Designing a nanobody against a Cytophagales secretion system C-terminal sorting domain

The site on this secretion system C-terminal sorting domain-containing protein, from a Cytophagales bacterium, poses an awkward chemical problem. Its strands and adjoining loops mix flexible methionines and other nonpolar side chains with glycines and some polar groups. A binder has to cover greasy surface without leaving buried polar atoms short of hydrogen-bond partners.

Target sequence: MGPCGSNGSARGIHFEEFAEDLQFTLFPNPAHDLVSLEIANPTSAAYTLTIMGMDGRTIETVVVNASEGSARVQQSISLQALSPGLYFINVTSGKQTLSQMVVKE

Starting nanobody: QVKLQESGGGLVQPGGSLRLSCASSVPISSFIAMGWYRQAPGKQRELVAGILIDGITLYADSVKGRFTISRDDAKNTVFLQMNSLTTEDTAVYYCNAVQDVNGEIPFYWGQGTQVTVSS

Predicted starting complex, target first:
Amino acid sequence: MGPCGSNGSARGIHFEEFAEDLQFTLFPNPAHDLVSLEIANPTSAAYTLTIMGMDGRTIETVVVNASEGSARVQQSISLQALSPGLYFINVTSGKQTLSQMVVKE
Amino acid sequence: QVKLQESGGGLVQPGGSLRLSCASSVPISSFIAMGWYRQAPGKQRELVAGILIDGITLYADSVKGRFTISRDDAKNTVFLQMNSLTTEDTAVYYCNAVQDVNGEIPFYWGQGTQVTVSS
């Protein structure tokens, strides 16, 4: 669909010319008990975040609202209750969903 | 079309060993992670072991030191070596795999292989 839905192997690198595509970053990765999610230049009033295990099961869902035209959305996500392992953070905005991997140590 | 096929399950006595195989219809180098889950009757499916494309392995606490996950890219196969089996390991074992396709993370599952540990 858009000229490039690829983010270059999930490293989060996107060209500005793809402004309609949903993009977000996670840091740190690997993480211990906390990972931060950031969306620069949000295009939606709300984002749905889902934490998913390697089995594809949803562990937690969080709705994050973009404050009054903020230049970015930032949300902390706690991993304290999770076992060390591989997890996915899914972000949905309208019809778009993007996922990124996070390793909990 | 990605397909995963498990084999190697069966009946084994406590203390015995089994080696499970999961054959993939596509190169396993195309997956960012593969793993094994198990489901005993009346229980939720649980992670047993995982292996990432970079070789990092993950294990459930209940199987650490007894189970070993490995991969053979030339055979397009992931293995689970299960040693020192107990009746608590009785379950259907499922192989799964995860890809990264332009930021989407499709998940694939095998049909499962039964492992029964019984004296």

Numbering runs sequentially along each chain, not by an antibody scheme. All structures and binding outcomes here were computational estimates, and none was measured. Every replacement was made in the nanobody, which began without a reliable predicted placement on the target.

1. N96M and G103S, both in CDR3, ranked worse than the starting design. Neither design had a dependable pose, so contacts could not explain the drop, and the starting sequence was retained.

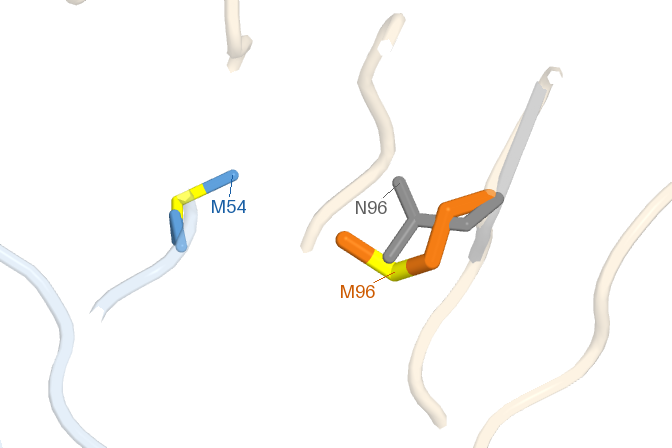
N96M near target M54, with the old binder laid onto the new pose, the old side chain gray, the new one orange and target residues blue. Here and below, any dashes link polar atoms that lie close in one sampled model; the text goes by what most predictions agree on, which may be fewer bonds.

2. E104L in CDR3 left the ranking about the same and was not kept. Exchanging a negative charge for a nonpolar side chain was not enough to settle the nanobody on the target.

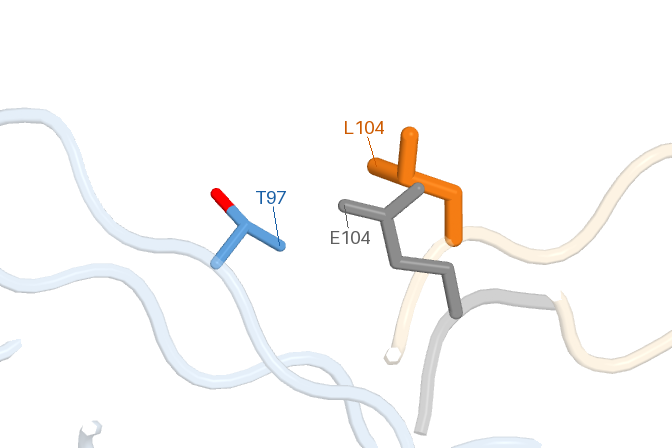
E104L shown with target T97.

3. The candidate carrying G103A and F107Y in CDR3 was inferior by the score. It added a methyl group to the glycine and a hydroxyl to the ring, but its placement remained uncertain and the cause could not be traced.

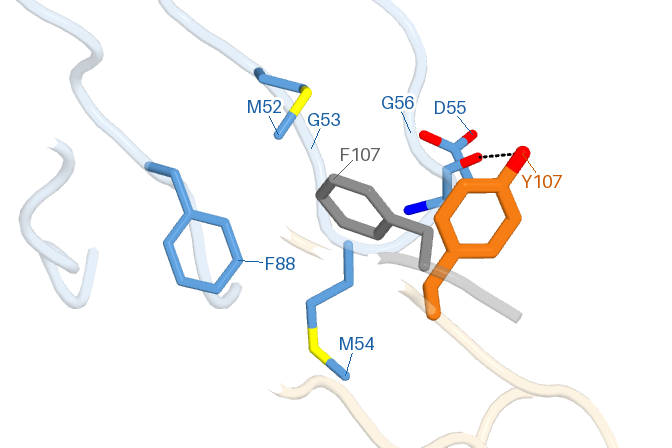
F107Y with target M52, M54, D55 and F88.

4. L58F in CDR2, together with E104L, was predicted to bind better and became the best design so far. A credible pose emerged, with F58 lying against target M54, G85 and L86, while L104 made no consistent contact. Since E104L alone had made little difference, L58F was the likely driver. A broad, flat ring may have covered this nonpolar patch more fully than leucine could.

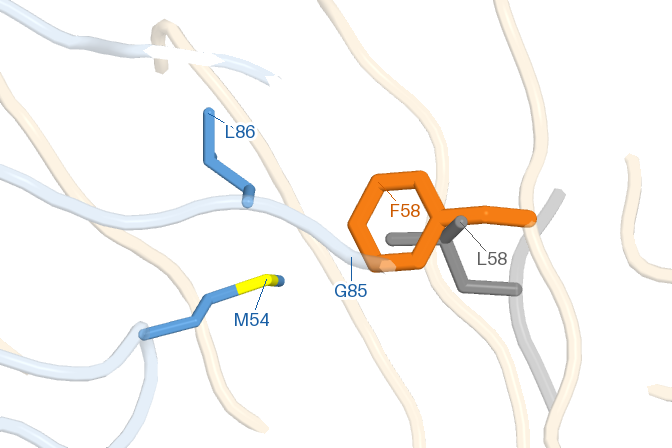
L58F with target M54, G85 and L86.

5. F58E ranked far worse. The ring's contacts with target M54, G85 and L86 gave way to an unresolved pose. A carboxylate is costly to remove from water, and this patch presumably offered it little in return, so F58 stayed.

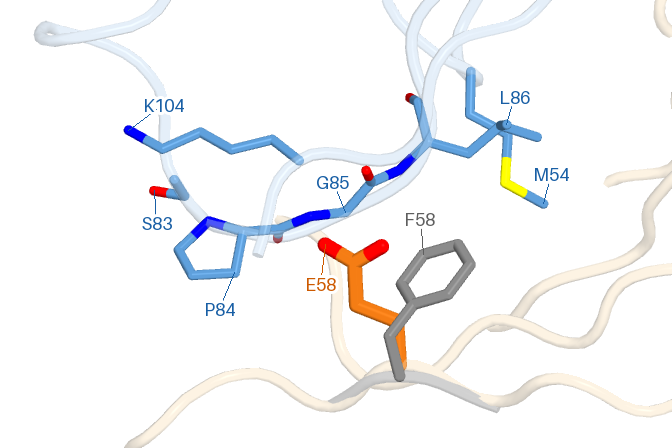
F58E laid onto the earlier design's pose, near target M54, P84, G85 and L86.

6. S29T and I32V in CDR1, D54S in CDR2 and I105P in CDR3 were together superior by the score, and all were carried forward. Binder position 32 moved from target F88 to M101. Position 105 kept its contact with target F88 and exchanged S99 for M52, while binder L104 gained a contact with target T97. Binder positions 29 and 54 had no lasting contact before or after. The smaller valine and more rigid proline may have fitted the nonpolar surface better, though no replacement was tested separately.

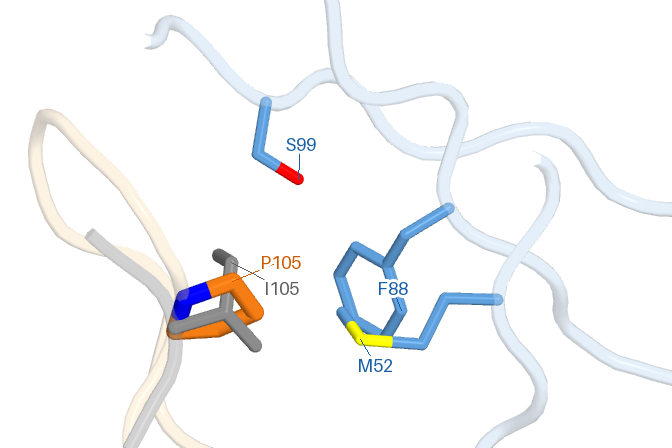
I105P with target M52, F88 and S99.

7. Combining L52F and F58H in CDR2 with L104K and F107T in CDR3 gave a candidate predicted to bind far worse. It could no longer be placed reliably. Previously, binder L52 had touched target L86 and V103, F58 had met M54 and G85, and L104 had met N90 and T97. Binder F107 had spanned target M52, M54, D55, G56 and F88. Losing that ring was plausibly costly, but any of these changes could have contributed.

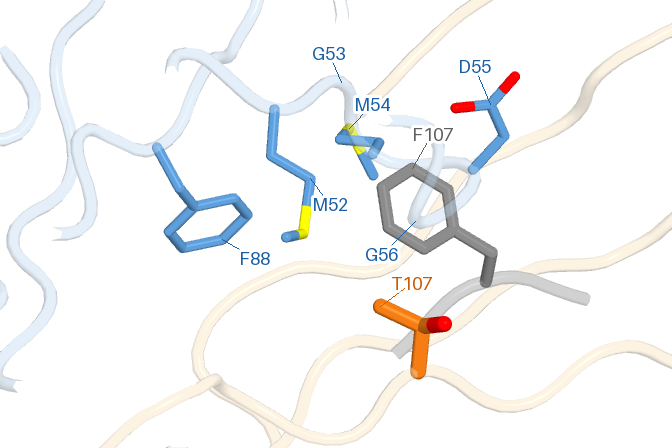
F107T with target M52, M54, D55, G56 and F88.

8. M34R in CDR1, with F58Y, N96D and L104Y, ranked far worse, leaving no trustworthy pose. Binder M34 had only grazed target M54, while N96 had hydrogen-bonded to that residue's backbone. Aspartate lacks asparagine's ability to donate such a bond, and new charges near methionine may have been unfavorable. The tyrosines also altered side chains that had met target M54, G85, N90 and T97, so the blame could not be divided.

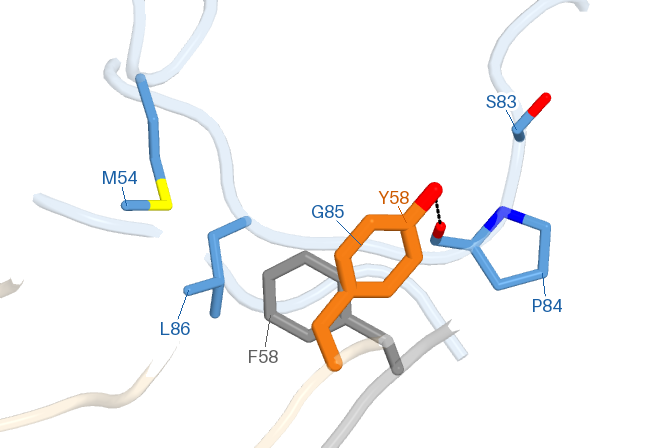
F58Y with target M54, P84, G85 and L86.

9. V32S with N96V was far inferior by the score. Serine only brushed target M101, where valine had packed, and V96 kept a marginal contact with target M54 in place of the backbone hydrogen bond. The pair seemed to put the wrong polarity at both positions, although their separate costs were unknown.

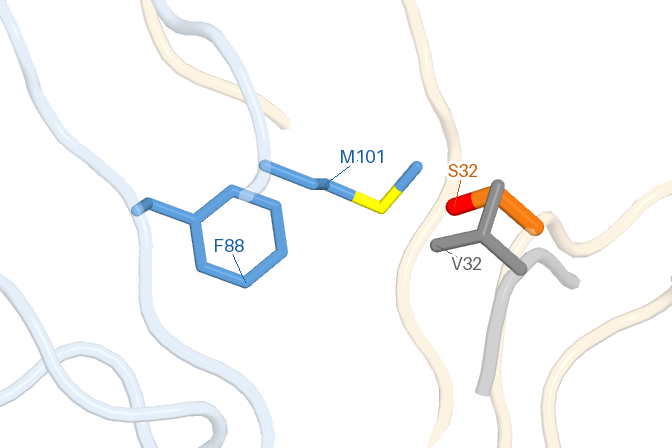
V32S with target F88 and M101.

10. With G35Y in CDR1, the nanobody was predicted to bind far worse. Glycine had sat just within reach of target M54, and with tyrosine there was no convincing pose. There was probably too little room for a large ring.

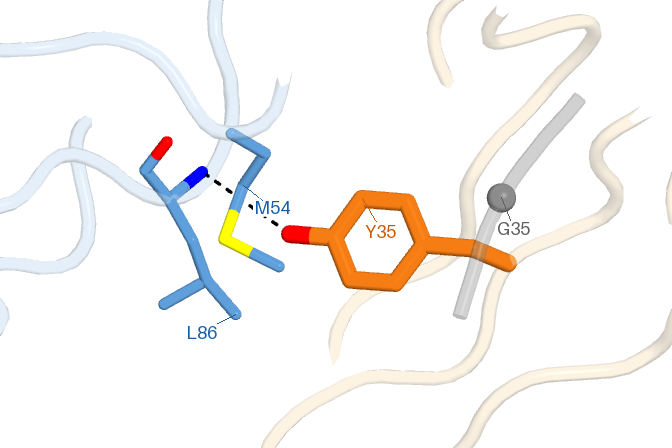
G35Y with target M54 and L86.

11. V98T in CDR3 ranked worse. Valine had rested against target M54 and F88, whereas threonine retained only F88. These side chains have nearly the same shape, which suggested that a hydroxyl suited this greasy spot less well than a methyl group.

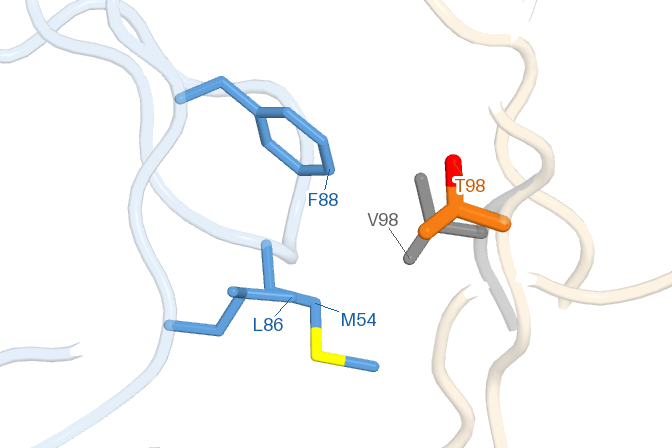
V98T with target M54, L86 and F88.

12. P106A in CDR3 was predicted to bind better and gave the new best design so far. Neither residue touched the target steadily, but the neighbors changed. Binder G103 gained a backbone-to-backbone hydrogen bond with target S99, and L104 picked up target L98, while P105 lost target M52. Removing the proline's constraint may have let the loop align with the target strand.

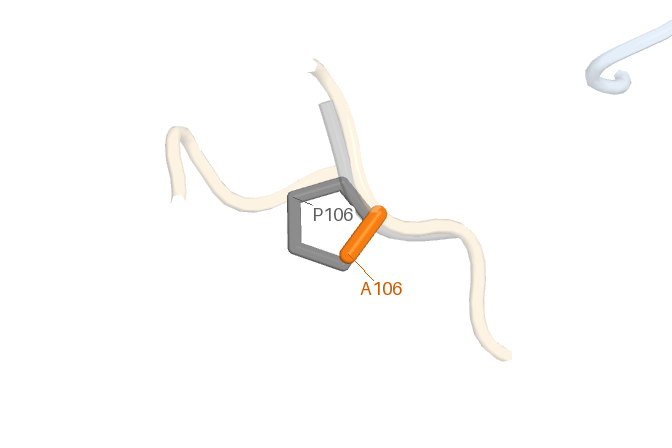
P106A, with no target residue close enough to be drawn.

13. F58N proved far inferior by the score. Phenylalanine had lain against target G85, but asparagine found no stable partner and the pose shifted. Hydrogen bonds from binder Y37, N96 and G103 to the backbones of target D55, M54 and S99, respectively, disappeared. Binder Y37 bonded to the target M54 backbone instead, and binder L47 and L52 reached target D55 and G85, without compensating. The ring thus appeared to help orient the whole nanobody.

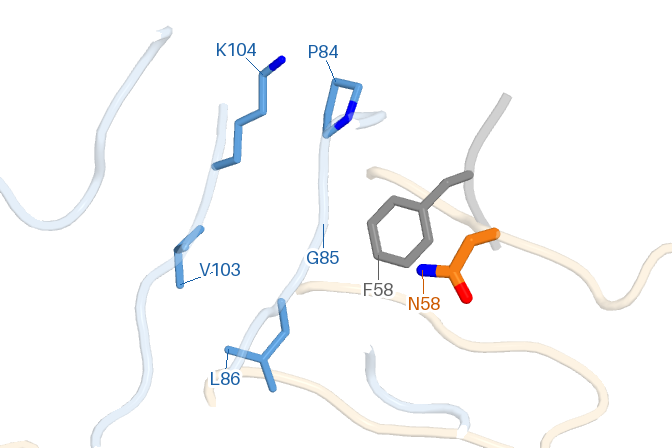
F58N with target P84, G85, L86 and V103.

14. I53T in CDR2 with N102G in CDR3 ranked about level with the best design so far and was not adopted. Neither position engaged the target consistently before or after, which fitted the lack of effect.

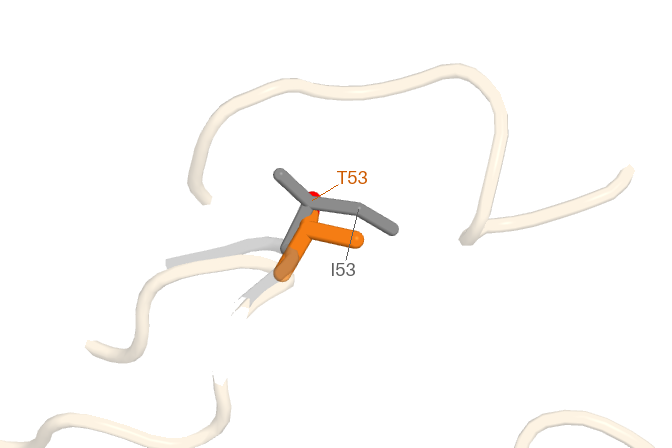
I53T, with no target residue near enough to appear.

15. Q99E in CDR3 left predicted binding essentially unchanged and was set aside. Neither the amide nor the acid held a target contact. Binder Y37 stopped packing against target M54, at no evident net cost.

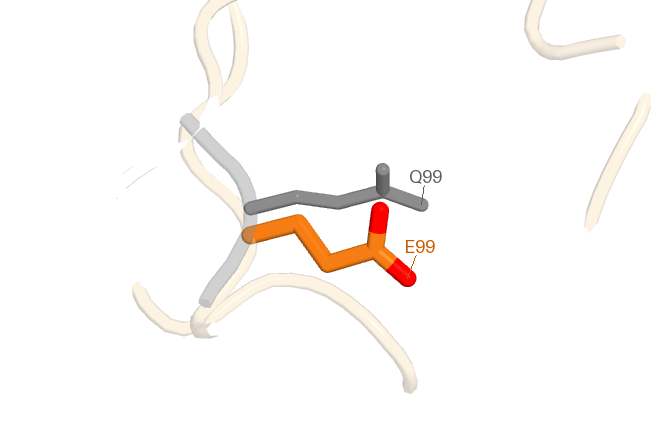
Q99E, with no target residue within drawing range.

16. I53T alone was about equal by the score, so isoleucine stayed. Again, neither side chain had a regular partner on the target, which probably explained why the added polarity was tolerated.

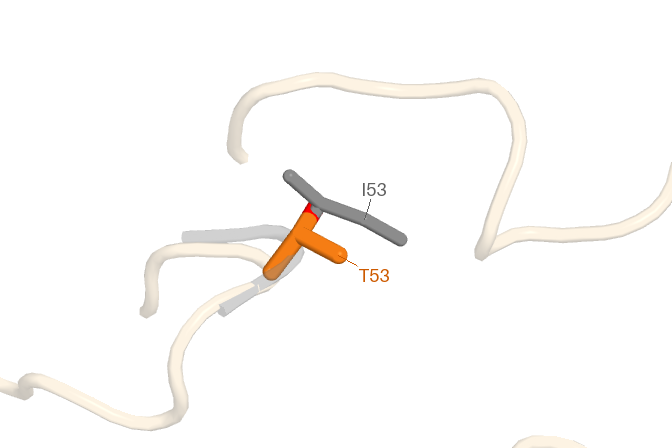
I53T in close-up, with no target residue close enough to show.

17. A33Y in CDR1 ranked far worse. Tyrosine kept alanine's contact with target M54 and added L86, and binder P105 regained target M52. However, binder Y37 lost both its packing and its backbone hydrogen bond with target D55, and binder L52 lost target L86. The larger side chain apparently made its own contact at the expense of those around it.

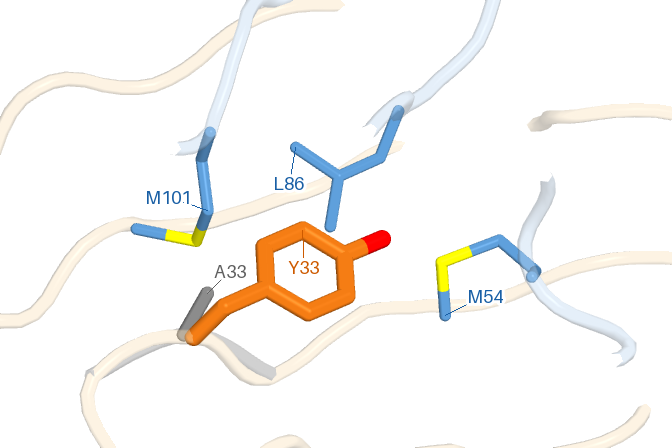
A33Y with target M54, L86 and M101, the old binder laid onto the new pose.

18. Pairing I56T in CDR2 with N102G made no appreciable difference to the ranking, and neither was kept. Both positions remained without persistent target contacts. Binder F58 additionally reached target P84, with no apparent benefit.

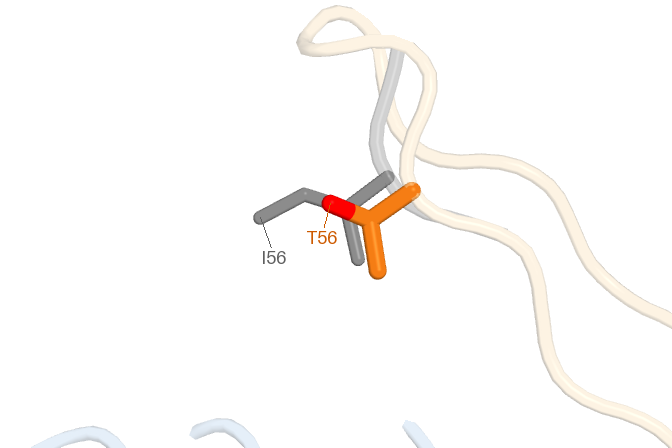
I56T, with no target residue near enough to be drawn.

19. G35S with L52F was predicted to bind far worse, and the pose moved. Binder position 35 grazed target L86 instead of M54, while position 52 left target L86 for M101 and V103. Binder A33, L47 and W109 gained contacts with target M101, G85 and M54, respectively, but V32 lost target M101 and Y37 lost its packing and hydrogen bond at target D55. Extra bulk at either position could have displaced the nanobody.

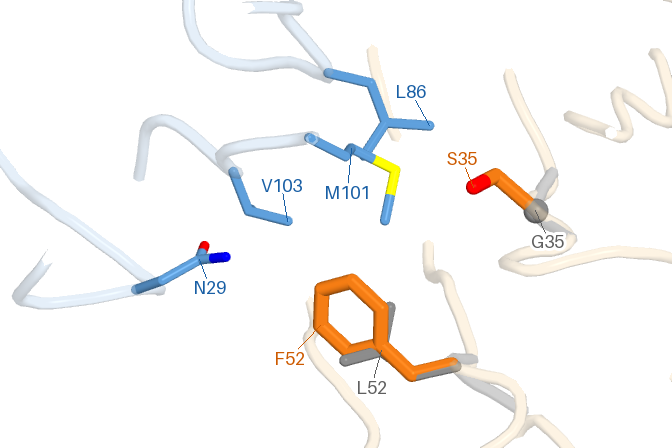
L52F and G35S with target L86, M101 and V103, the old binder laid onto the new pose.

The best design overall was candidate 12, carrying S29T, I32V, D54S, L58F, E104L, I105P and P106A. It ranked far better than the start, although its predicted interface was only moderately confident.

Final nanobody: QVKLQESGGGLVQPGGSLRLSCASSVPITSFVAMGWYRQAPGKQRELVAGILISGITFYADSVKGRFTISRDDAKNTVFLQMNSLTTEDTAVYYCNAVQDVNGLPAFYWGQGTQVTVSS

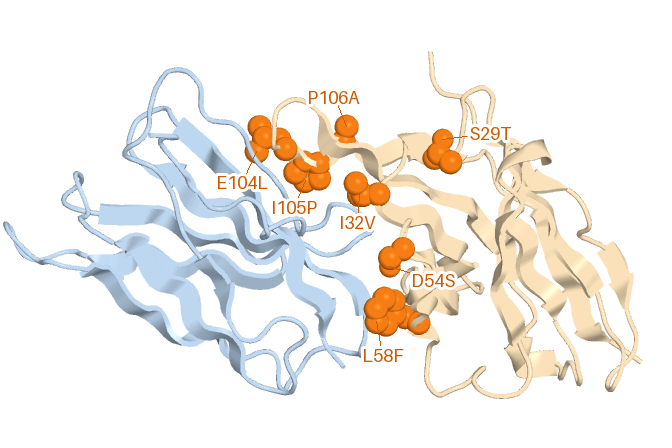
The final complex, with the target pale blue, the binder pale orange and side chains that differ from the start as orange spheres.

For this target, the predictions favored close nonpolar packing supported by hydrogen bonds to the target backbone. The clearest preferences were phenylalanine at binder position 58, against target G85, valine at 98, against F88, and a small alanine at 33, against M54. Binder F107 covered target F88, M52 and the loop from M54 to G56, although it was never replaced alone. Nonpolar binder residues V32, L52, L104 and P105 extended the packing to target M101, L86, T97/L98 and F88, respectively.

The modelled polar anchors were binder N96 to the target M54 backbone, framework Y37 to the target D55 backbone, and the G103 backbone to that of target S99. Framework W109 also rested against target D55. Alanine was favored over proline at binder position 106, probably through its effect on loop shape.

The predictions argued against glutamate or asparagine at binder position 58, a hydroxyl at 98, and bulky rings at 33 or 35. Every candidate that replaced binder L52, N96 or F107 also ranked worse, always alongside other changes, so keeping them would be the cautious choice.